# Binding a strand edge on a Paracoccus acetyltransferase

An exposed strand edge poses a chemical problem: its backbone already forms hydrogen bonds with water, so a binder must replace those bonds while accommodating the side chains nearby. The target here, a GNAT family acetyltransferase from Paracoccus, presents such an edge beside proline, aromatic and charged residues.

Target sequence: MIRLQPIGHKDRDRVNHIAVLPEQEPFCGSIAQHFDDPRPNFDFHVVLRDDQPVGFFKIDRDYRAEYPFALPDELGLRGVMIDRREQGKGTGKAAMAALLPYLSQQYPQASSVALTVNEVNPLARAVYLAAGFIDTGEMFHGGRISAQHIMRLALKG

Starting minibinder, 93 residues: EFKFNKEEEVKVEDENKVKLKVPGLSKAQAMINVFVNQDGKKLIFSLDPKVYDVEDGEVTIFVDELGLKKGLTLRIRVLKDEDGNSELPIFYN

Computed backbone of the complex, before any changes:
Amino acid sequence: MIRLQPIGHKDRDRVNHIAVLPEQEPFCGSIAQHFDDPRPNFDFHVVLRDDQPVGFFKIDRDYRAEYPFALPDELGLRGVMIDRREQGKGTGKAAMAALLPYLSQQYPQASSVALTVNEVNPLARAVYLAAGFIDTGEMFHGGRISAQHIMRLALKG
Amino acid sequence: EFKFNKEEEVKVEDENKVKLKVPGLSKAQAMINVFVNQDGKKLIFSLDPKVYDVEDGEVTIFVDELGLKKGLTLRIRVLKDEDGNSELPIFYN
Repeated sequence: MIRLQPIGHKDRDRVNHIAVLPEQEPFCGSIAQHFDDPRPNFDFHVVLRDDQPVGFFKIDRDYRAEYPFALPDELGLRGVMIDRREQGKGTGKAAMAALLPYLSQQYPQASSVALTVNEVNPLARAVYLAAGFIDTGEMFHGGRISAQHIMRLALKG
Repeated sequence: EFKFNKEEEVKVEDENKVKLKVPGLSKAQAMINVFVNQDGKKLIFSLDPKVYDVEDGEVTIFVDELGLKKGLTLRIRVLKDEDGNSELPIFYN
């Protein structure tokens, strides 16, 4: 059973084993990079399978400060990681399917959540589409790897 | 902190560059976004400093380096960091 749960900086030891494949790391980073980032706008969350940490993601509460396409009251979904040993088992799909009710409860004032996904990563885009994210049709050019699709999920309604 | 300064629509009349005036702006203070529709696709840029110059309160954007065609209308958003000390955002997911 896949569940989502908030965690704090004191919980680093619970997720420190989570690592994506080396080729995936440029897209989502590493646990060390996320926990060593001093910026105060990121909330950390864990993906649990049967109460075991198998994934990680961040919620950017100030997404509009850096991302020119972000809407008012819009969260950013960032740093989505599924441990490489748990990939290929539907874990990422199940985690993203749980996202809407989870974020609506955790962030009742947020109207939506948005993300960018590199055009060279079509598998990730497909996971987000299956979870109900809408591809806005807009392309963001600011990333280090490729142009990125901008995707959005409504949280109110 | 980068704060909104101005937003202006500029037509690409020169295949290499566009210019807009932003009095008092230096390059170190600037963060520049460009919104454009090219060939039916909405493109949103957060510009790398290597694709623009700022001199004497005039921004020059090298649109050929962005792959943008002559005849487009660009919506250019300029944000300013009054202190000039903020680093531009690093965009990774």

All structures and binding effects described here are computed, not measured. Each variant is made from the running best and compared with it.

## The pairing strand

Binder L43 rests on target M139, while binder I44 touches target P68, E138 and F140 and pairs with the backbone of M139 and H141. Do L to M at position 43 and I to Q at position 44 improve binding, or are they a liability?

They are predicted to be a serious liability, and no reliable binding pose emerges. Polar glutamine may suit the proline and phenylalanine rings poorly, though neither mutation is tested alone.

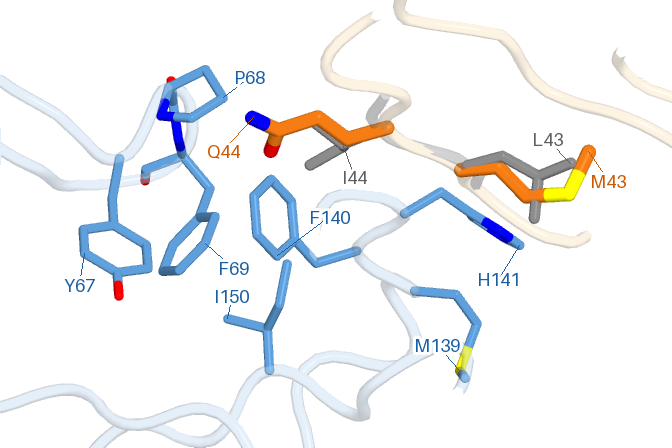
I to Q at 44 and L to M at 43, overlaid on the earlier pose near target P68, M139 and F140, with old side chains gray, new ones orange and target residues blue. Dashes in these pictures mark polar contacts in a single prediction; only those that persist from model to model count as bonds in the text.

Binder K42 touches target E138 and pairs with M139, binder I44 lies against target P68 and F140, and the backbone of binder Y92 bonds to target R78. Good or bad for binding: K to H at position 42, I to L at position 44 and Y to H at position 92?

Very bad, by prediction, with no dependable placement of the binder. Leucine lacks isoleucine's strand-favoring beta branch, but either histidine could also be responsible.

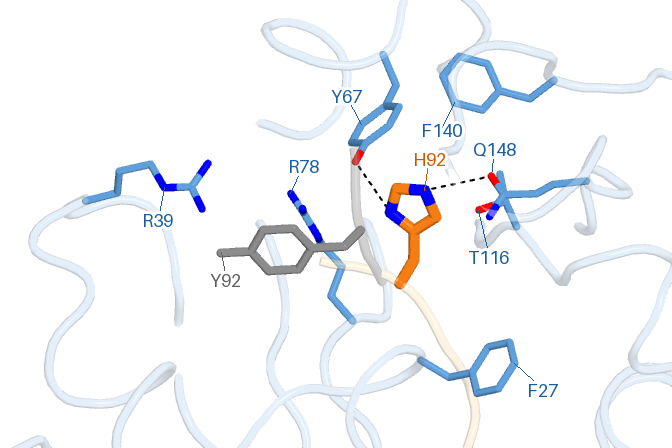
Y to H at 92, near target F27, R39 and R78.

## The C-terminal tail and outlying positions

Binder F91 sits against target E66, Y67, F140 and G142. Does F to Y at position 91 compromise recognition of the target, or aid it?

Predicted recognition improves, and Y91 is carried forward. The ring keeps the same neighbors and gains a hydrogen bond to the backbone of target E66. The added hydroxyl probably supplies a polar anchor at no cost in packing.

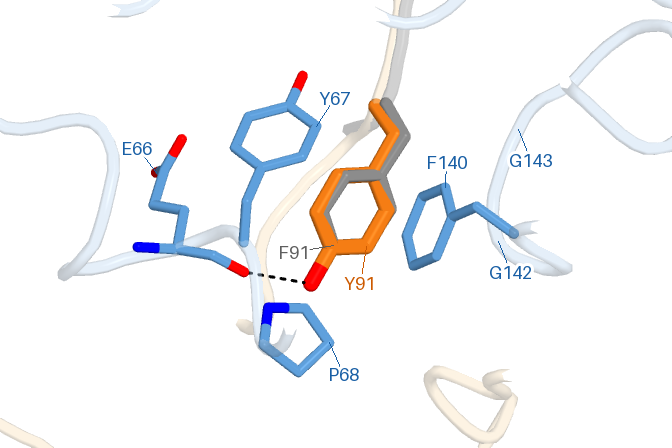
F to Y at 91, among target E66, Y67, F140 and G142.

Binder N93 hydrogen-bonds to the backbones of target C28 and T116, while binder K11 has no lasting contact. How is the favorability of binding affected by K to L at position 11 and N to I at position 93?

Computed favorability drops sharply, and no convincing complex forms. Isoleucine's side chain cannot hydrogen-bond, but its effect cannot be separated from that of L11.

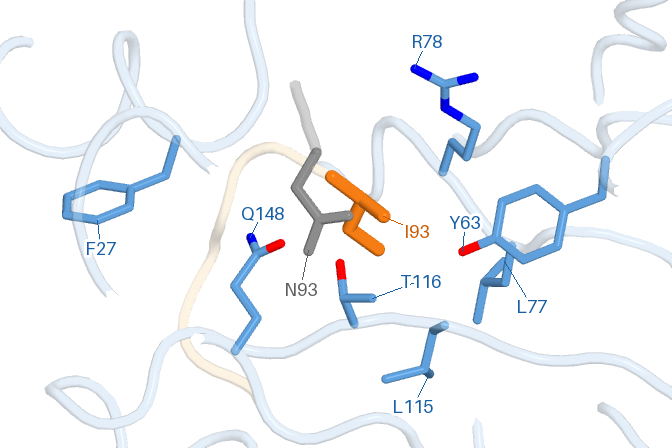
N to I at 93, near target F27, R78 and T116.

Binder E82 has no stable target partner, and N93 still bonds to target C28 and T116. With E to D at position 82 and N to I at position 93, does the variant bind less or more avidly than the running best?

Far less avidly, as modelled. The binder shifts, I93 settles against target F27 and T116, and binder Y92 loses its backbone bond to target R78. The new packing may not repay the lost hydrogen bonds.

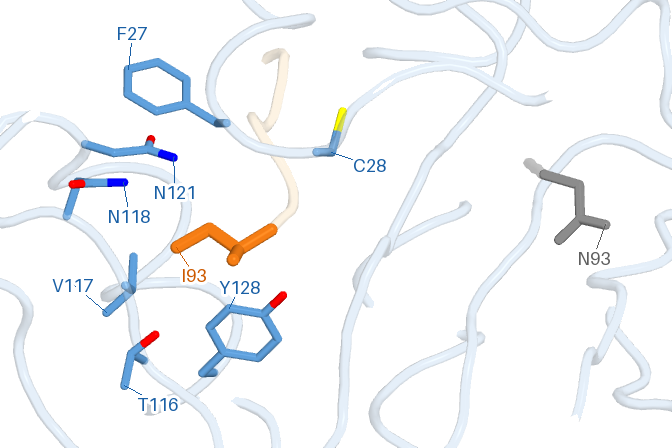
N to I at 93, with the old binder overlaid on the new pose near target F27, C28 and T116.

Binder E87 also lacks a steady partner, unlike N93 with its bonds to target C28 and T116. Should E to K at position 87 with N to I at position 93 be a worry or a welcome change?

A welcome one: predicted binding is enhanced, and both mutations are kept. I93 now touches target Q33 and bonds through its backbone to target R78. Binder Y92 gives up its bond to R78, while the backbone of binder I90 engages target R39 and R78. This rearranged tail plausibly explains the gain, so the value of I93 seems to depend on the accompanying mutation.

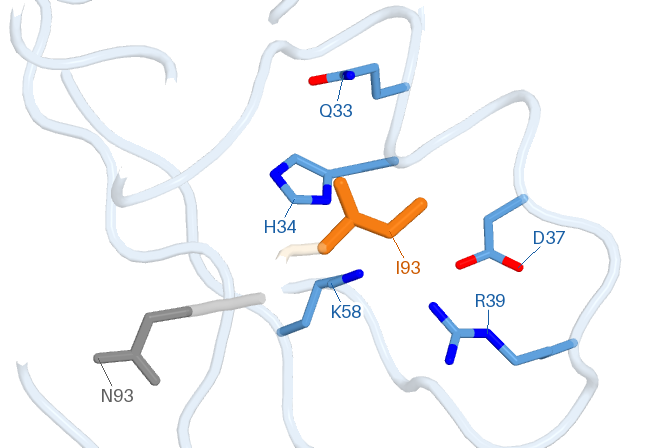
N to I at 93, with the old binder overlaid on the new pose near target Q33, H34 and D37.

Binder F2 makes no sustained contact with the target. Does F to W at position 2 improve binding, or is it a liability?

It is a large predicted liability. W2 makes no sustained contact either, yet binder I90 loses its bond to target R39, and binder Y92 leaves target R144. The effect on the tail appears indirect.

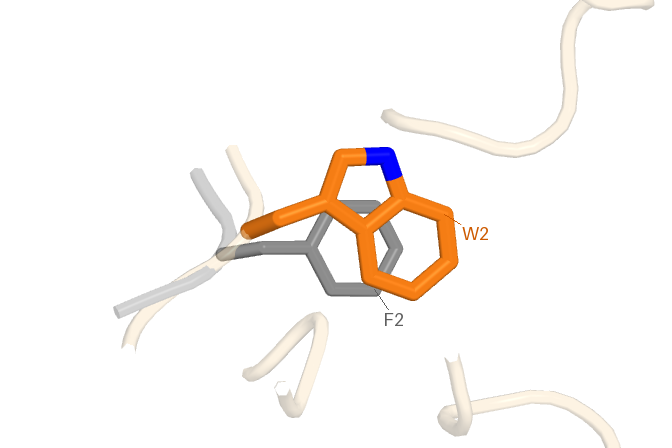
F to W at 2, with no target residue close enough to draw.

## The sheet face and its surroundings

Binder F35 and I44 both touch target P68, I44 also meets target E138 and F140, and binder Y91 is anchored at target E66. Good or bad for binding: F to L at position 35, I to F at position 44 and Y to R at position 91?

Very bad, the prediction says, and no credible pose remains. Losing aromatic rings at 35 and 91 while adding bulk at 44 probably spoils the fit, though no single mutation can be blamed.

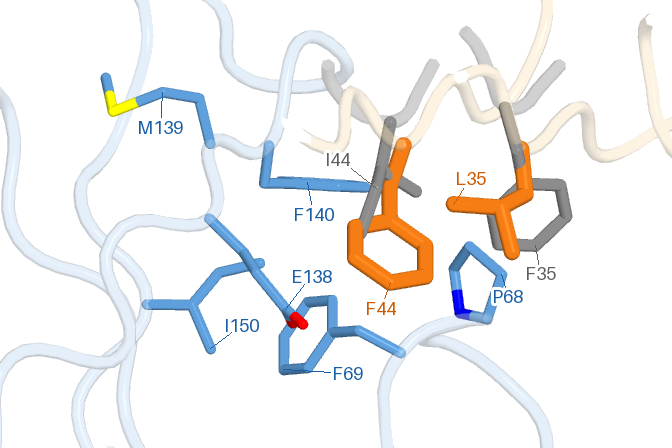
I to F at 44 and F to L at 35, near target P68, F69 and F140.

Binder M31 grazes target A65, and binder N33 leans on target P68. Do M to E at position 31 and N to Y at position 33 compromise recognition, or aid it?

Modelled recognition is severely compromised, leaving the pose uncertain. Tyrosine may be too large beside P68, or the new glutamate may be repelled by target E66.

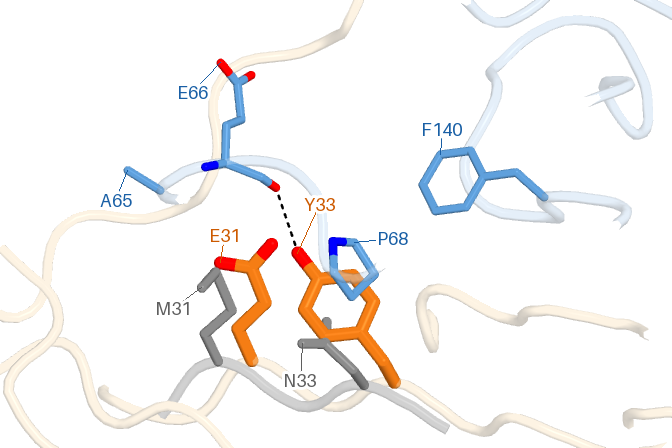
N to Y at 33 and M to E at 31, near target A65, E66 and P68.

Binder K21, on the second strand, has no regular target contact. How is the favorability of binding affected by K to D at position 21?

It is predicted to fall steeply, and the binder finds no reliable placement. The contacts do not explain this.

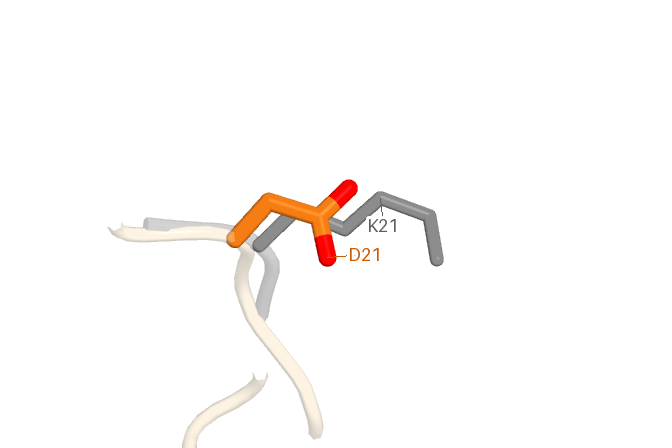
K to D at 21, with no target residue near enough to show.

Binder L43 and F45 lie against target M139 and H141 respectively, and the backbone of binder I90 bonds to target R39 and R78. With L to I at position 43, F to M at position 45 and I to V at position 90, does the variant bind less or more avidly?

Much less avidly, by computation. I43 and M45 both touch H141, but I43 does not pack against M139, V90 loses hold of the target, and binder I93 leaves target Q33. Although position 90 bonds through its backbone, its side chain may help position the tail.

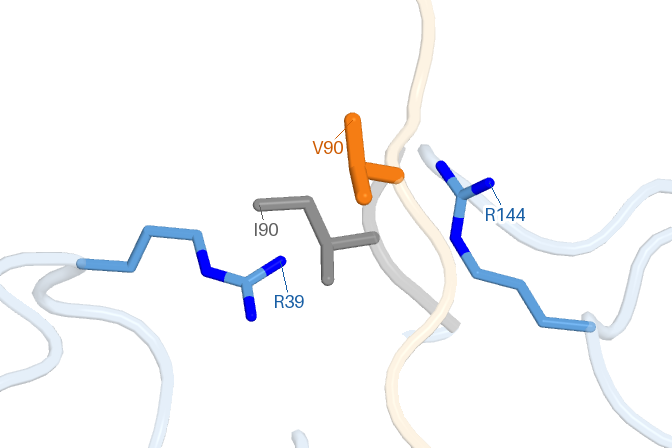
I to V at 90, near target R39 and R144.

Neither N5 nor E82 of the binder consistently touches the target. Should N to Y at position 5 with E to D at position 82 be a worry or a welcome change?

A worry: binding is predicted to worsen. Neither new residue engages the target. Binder K42 gains a salt bridge with target E138 while binder I93 slips off target Q33, but the link to these mutations is unclear.

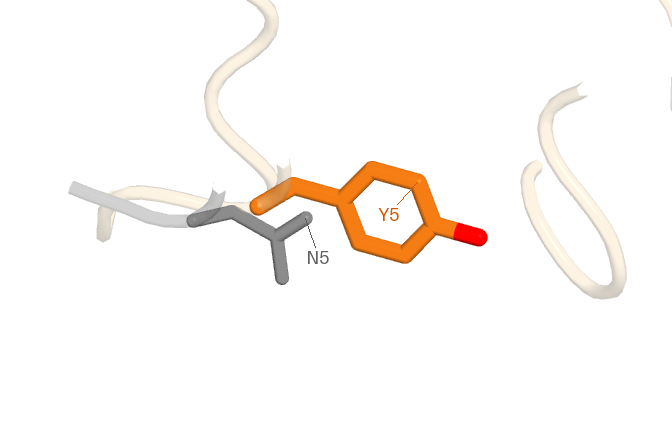
N to Y at 5, with no target residue within drawing range.

Binder N33 touches target P68, binder I90 bonds to target R39 and R78, and binder I93 meets target Q33 and R78. Do N to I at position 33, I to W at position 90 and I to K at position 93 improve binding, or are they a liability?

They are a major predicted liability, with no trustworthy pose. Tryptophan may crowd the tail, and lysine may be unwelcome near target K58, but I33 could matter too.

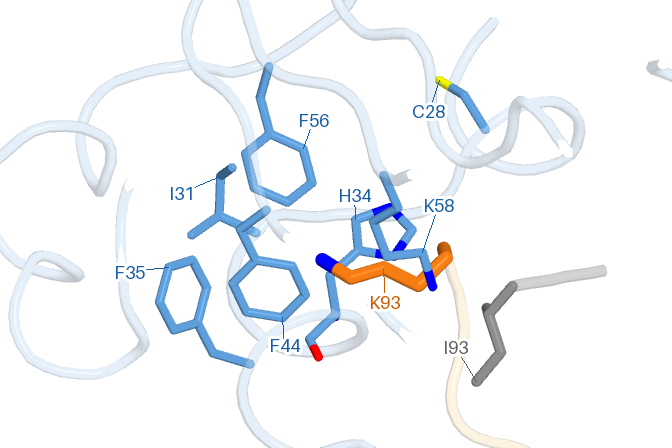
I to K at 93, overlaid on the earlier pose near target H34, F56 and K58.

Binder K21, N37 and E82 all lack persistent target contacts. Good or bad for binding: K to D at position 21, N to E at position 37 and E to D at position 82?

Good, by prediction, and all three are carried forward. None gains a steady contact, so the interface offers no explanation. D21 fares badly alone and D82 appears in losing variants, which suggests that these effects depend on context.

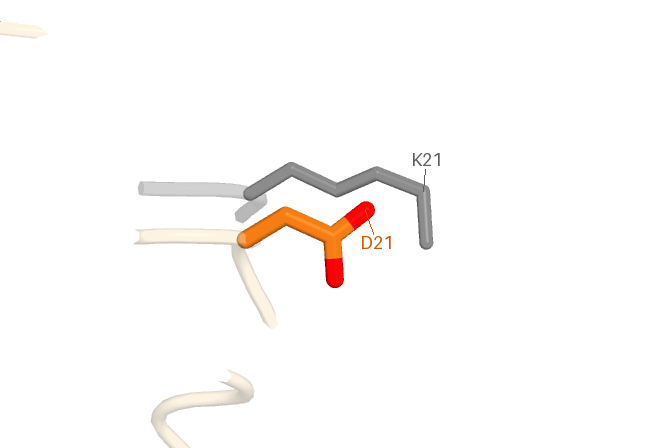
K to D at 21, with no target residue close enough to appear.

Binder N33 still rests against target P68. Does N to D at position 33 compromise recognition, or aid it?

Predicted recognition is badly compromised. D33 still touches P68, but binder I90 loses its bond to target R78, and the backbone of binder I93 trades a bond with target K58 for one with R78. Since the shape hardly changes, the likely cause is a negative charge beside the nonpolar proline, perhaps also repelled by target E66.

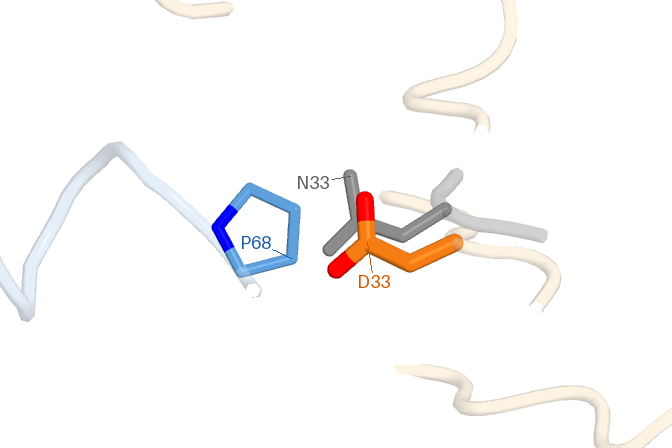
N to D at 33, beside target P68.

Binder F45 lies against target H141, and binder R77 only brushes target P68. How is the favorability of binding affected by F to E at position 45 and R to T at position 77?

Computed favorability falls a long way, and no clear pose emerges. Glutamate probably cannot replace the aromatic surface against H141, though losing the arginine may contribute.

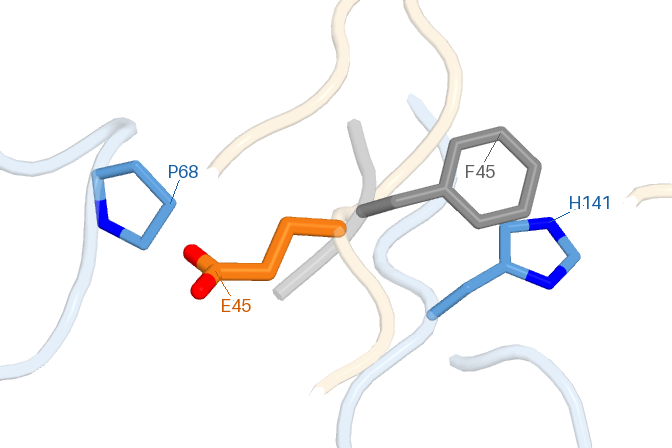
F to E at 45, overlaid on the earlier pose near target P68 and H141.

## The whole interface

The overall best design carries D21, E37, D82, K87, Y91 and I93, and is predicted to bind far better than the starting design.

Final sequence: EFKFNKEEEVKVEDENKVKLDVPGLSKAQAMINVFVEQDGKKLIFSLDPKVYDVEDGEVTIFVDELGLKKGLTLRIRVLKDDDGNSKLPIYYI

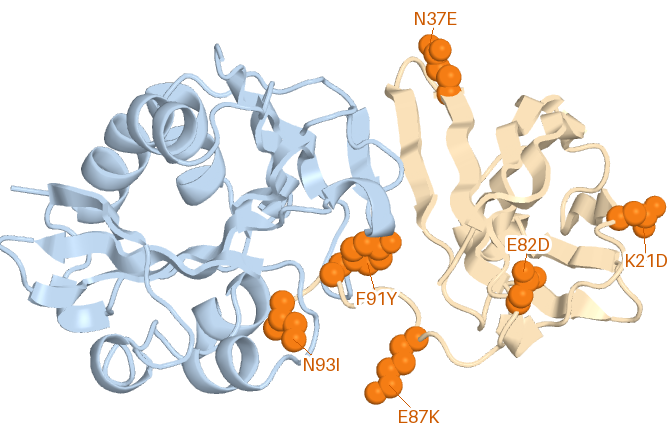
The whole final complex, with the target pale blue, the binder pale orange and side chains that differ from the start as orange spheres.

The predictions favor a binder strand whose positions 42, 44 and 46 pair with the backbone of target M139 and H141. Its side chains are best left hydrophobic in the middle: leucine at 43 against target M139, isoleucine at 44 against target P68 and F140, and phenylalanine at 45 against target H141. Binder F35 and a small, neutral N33 also cover P68.

In the tail, they favor tyrosine at 91, which both packs and hydrogen-bonds at target E66 and is the only gain traced to a single mutation. The backbone of binder I90 should reach target R39 and R78, with binder Y92 against target R144. Binder I93, favored only alongside K87, ends up against target Q33, H34 and D37, with its backbone bonded to target K58.

They disfavor negative charge at binder position 33 and every tested combination that alters positions 43 to 45 or 90. Positions outside the interface cannot be assumed safe to change, since mutations there can move predicted binding in either direction.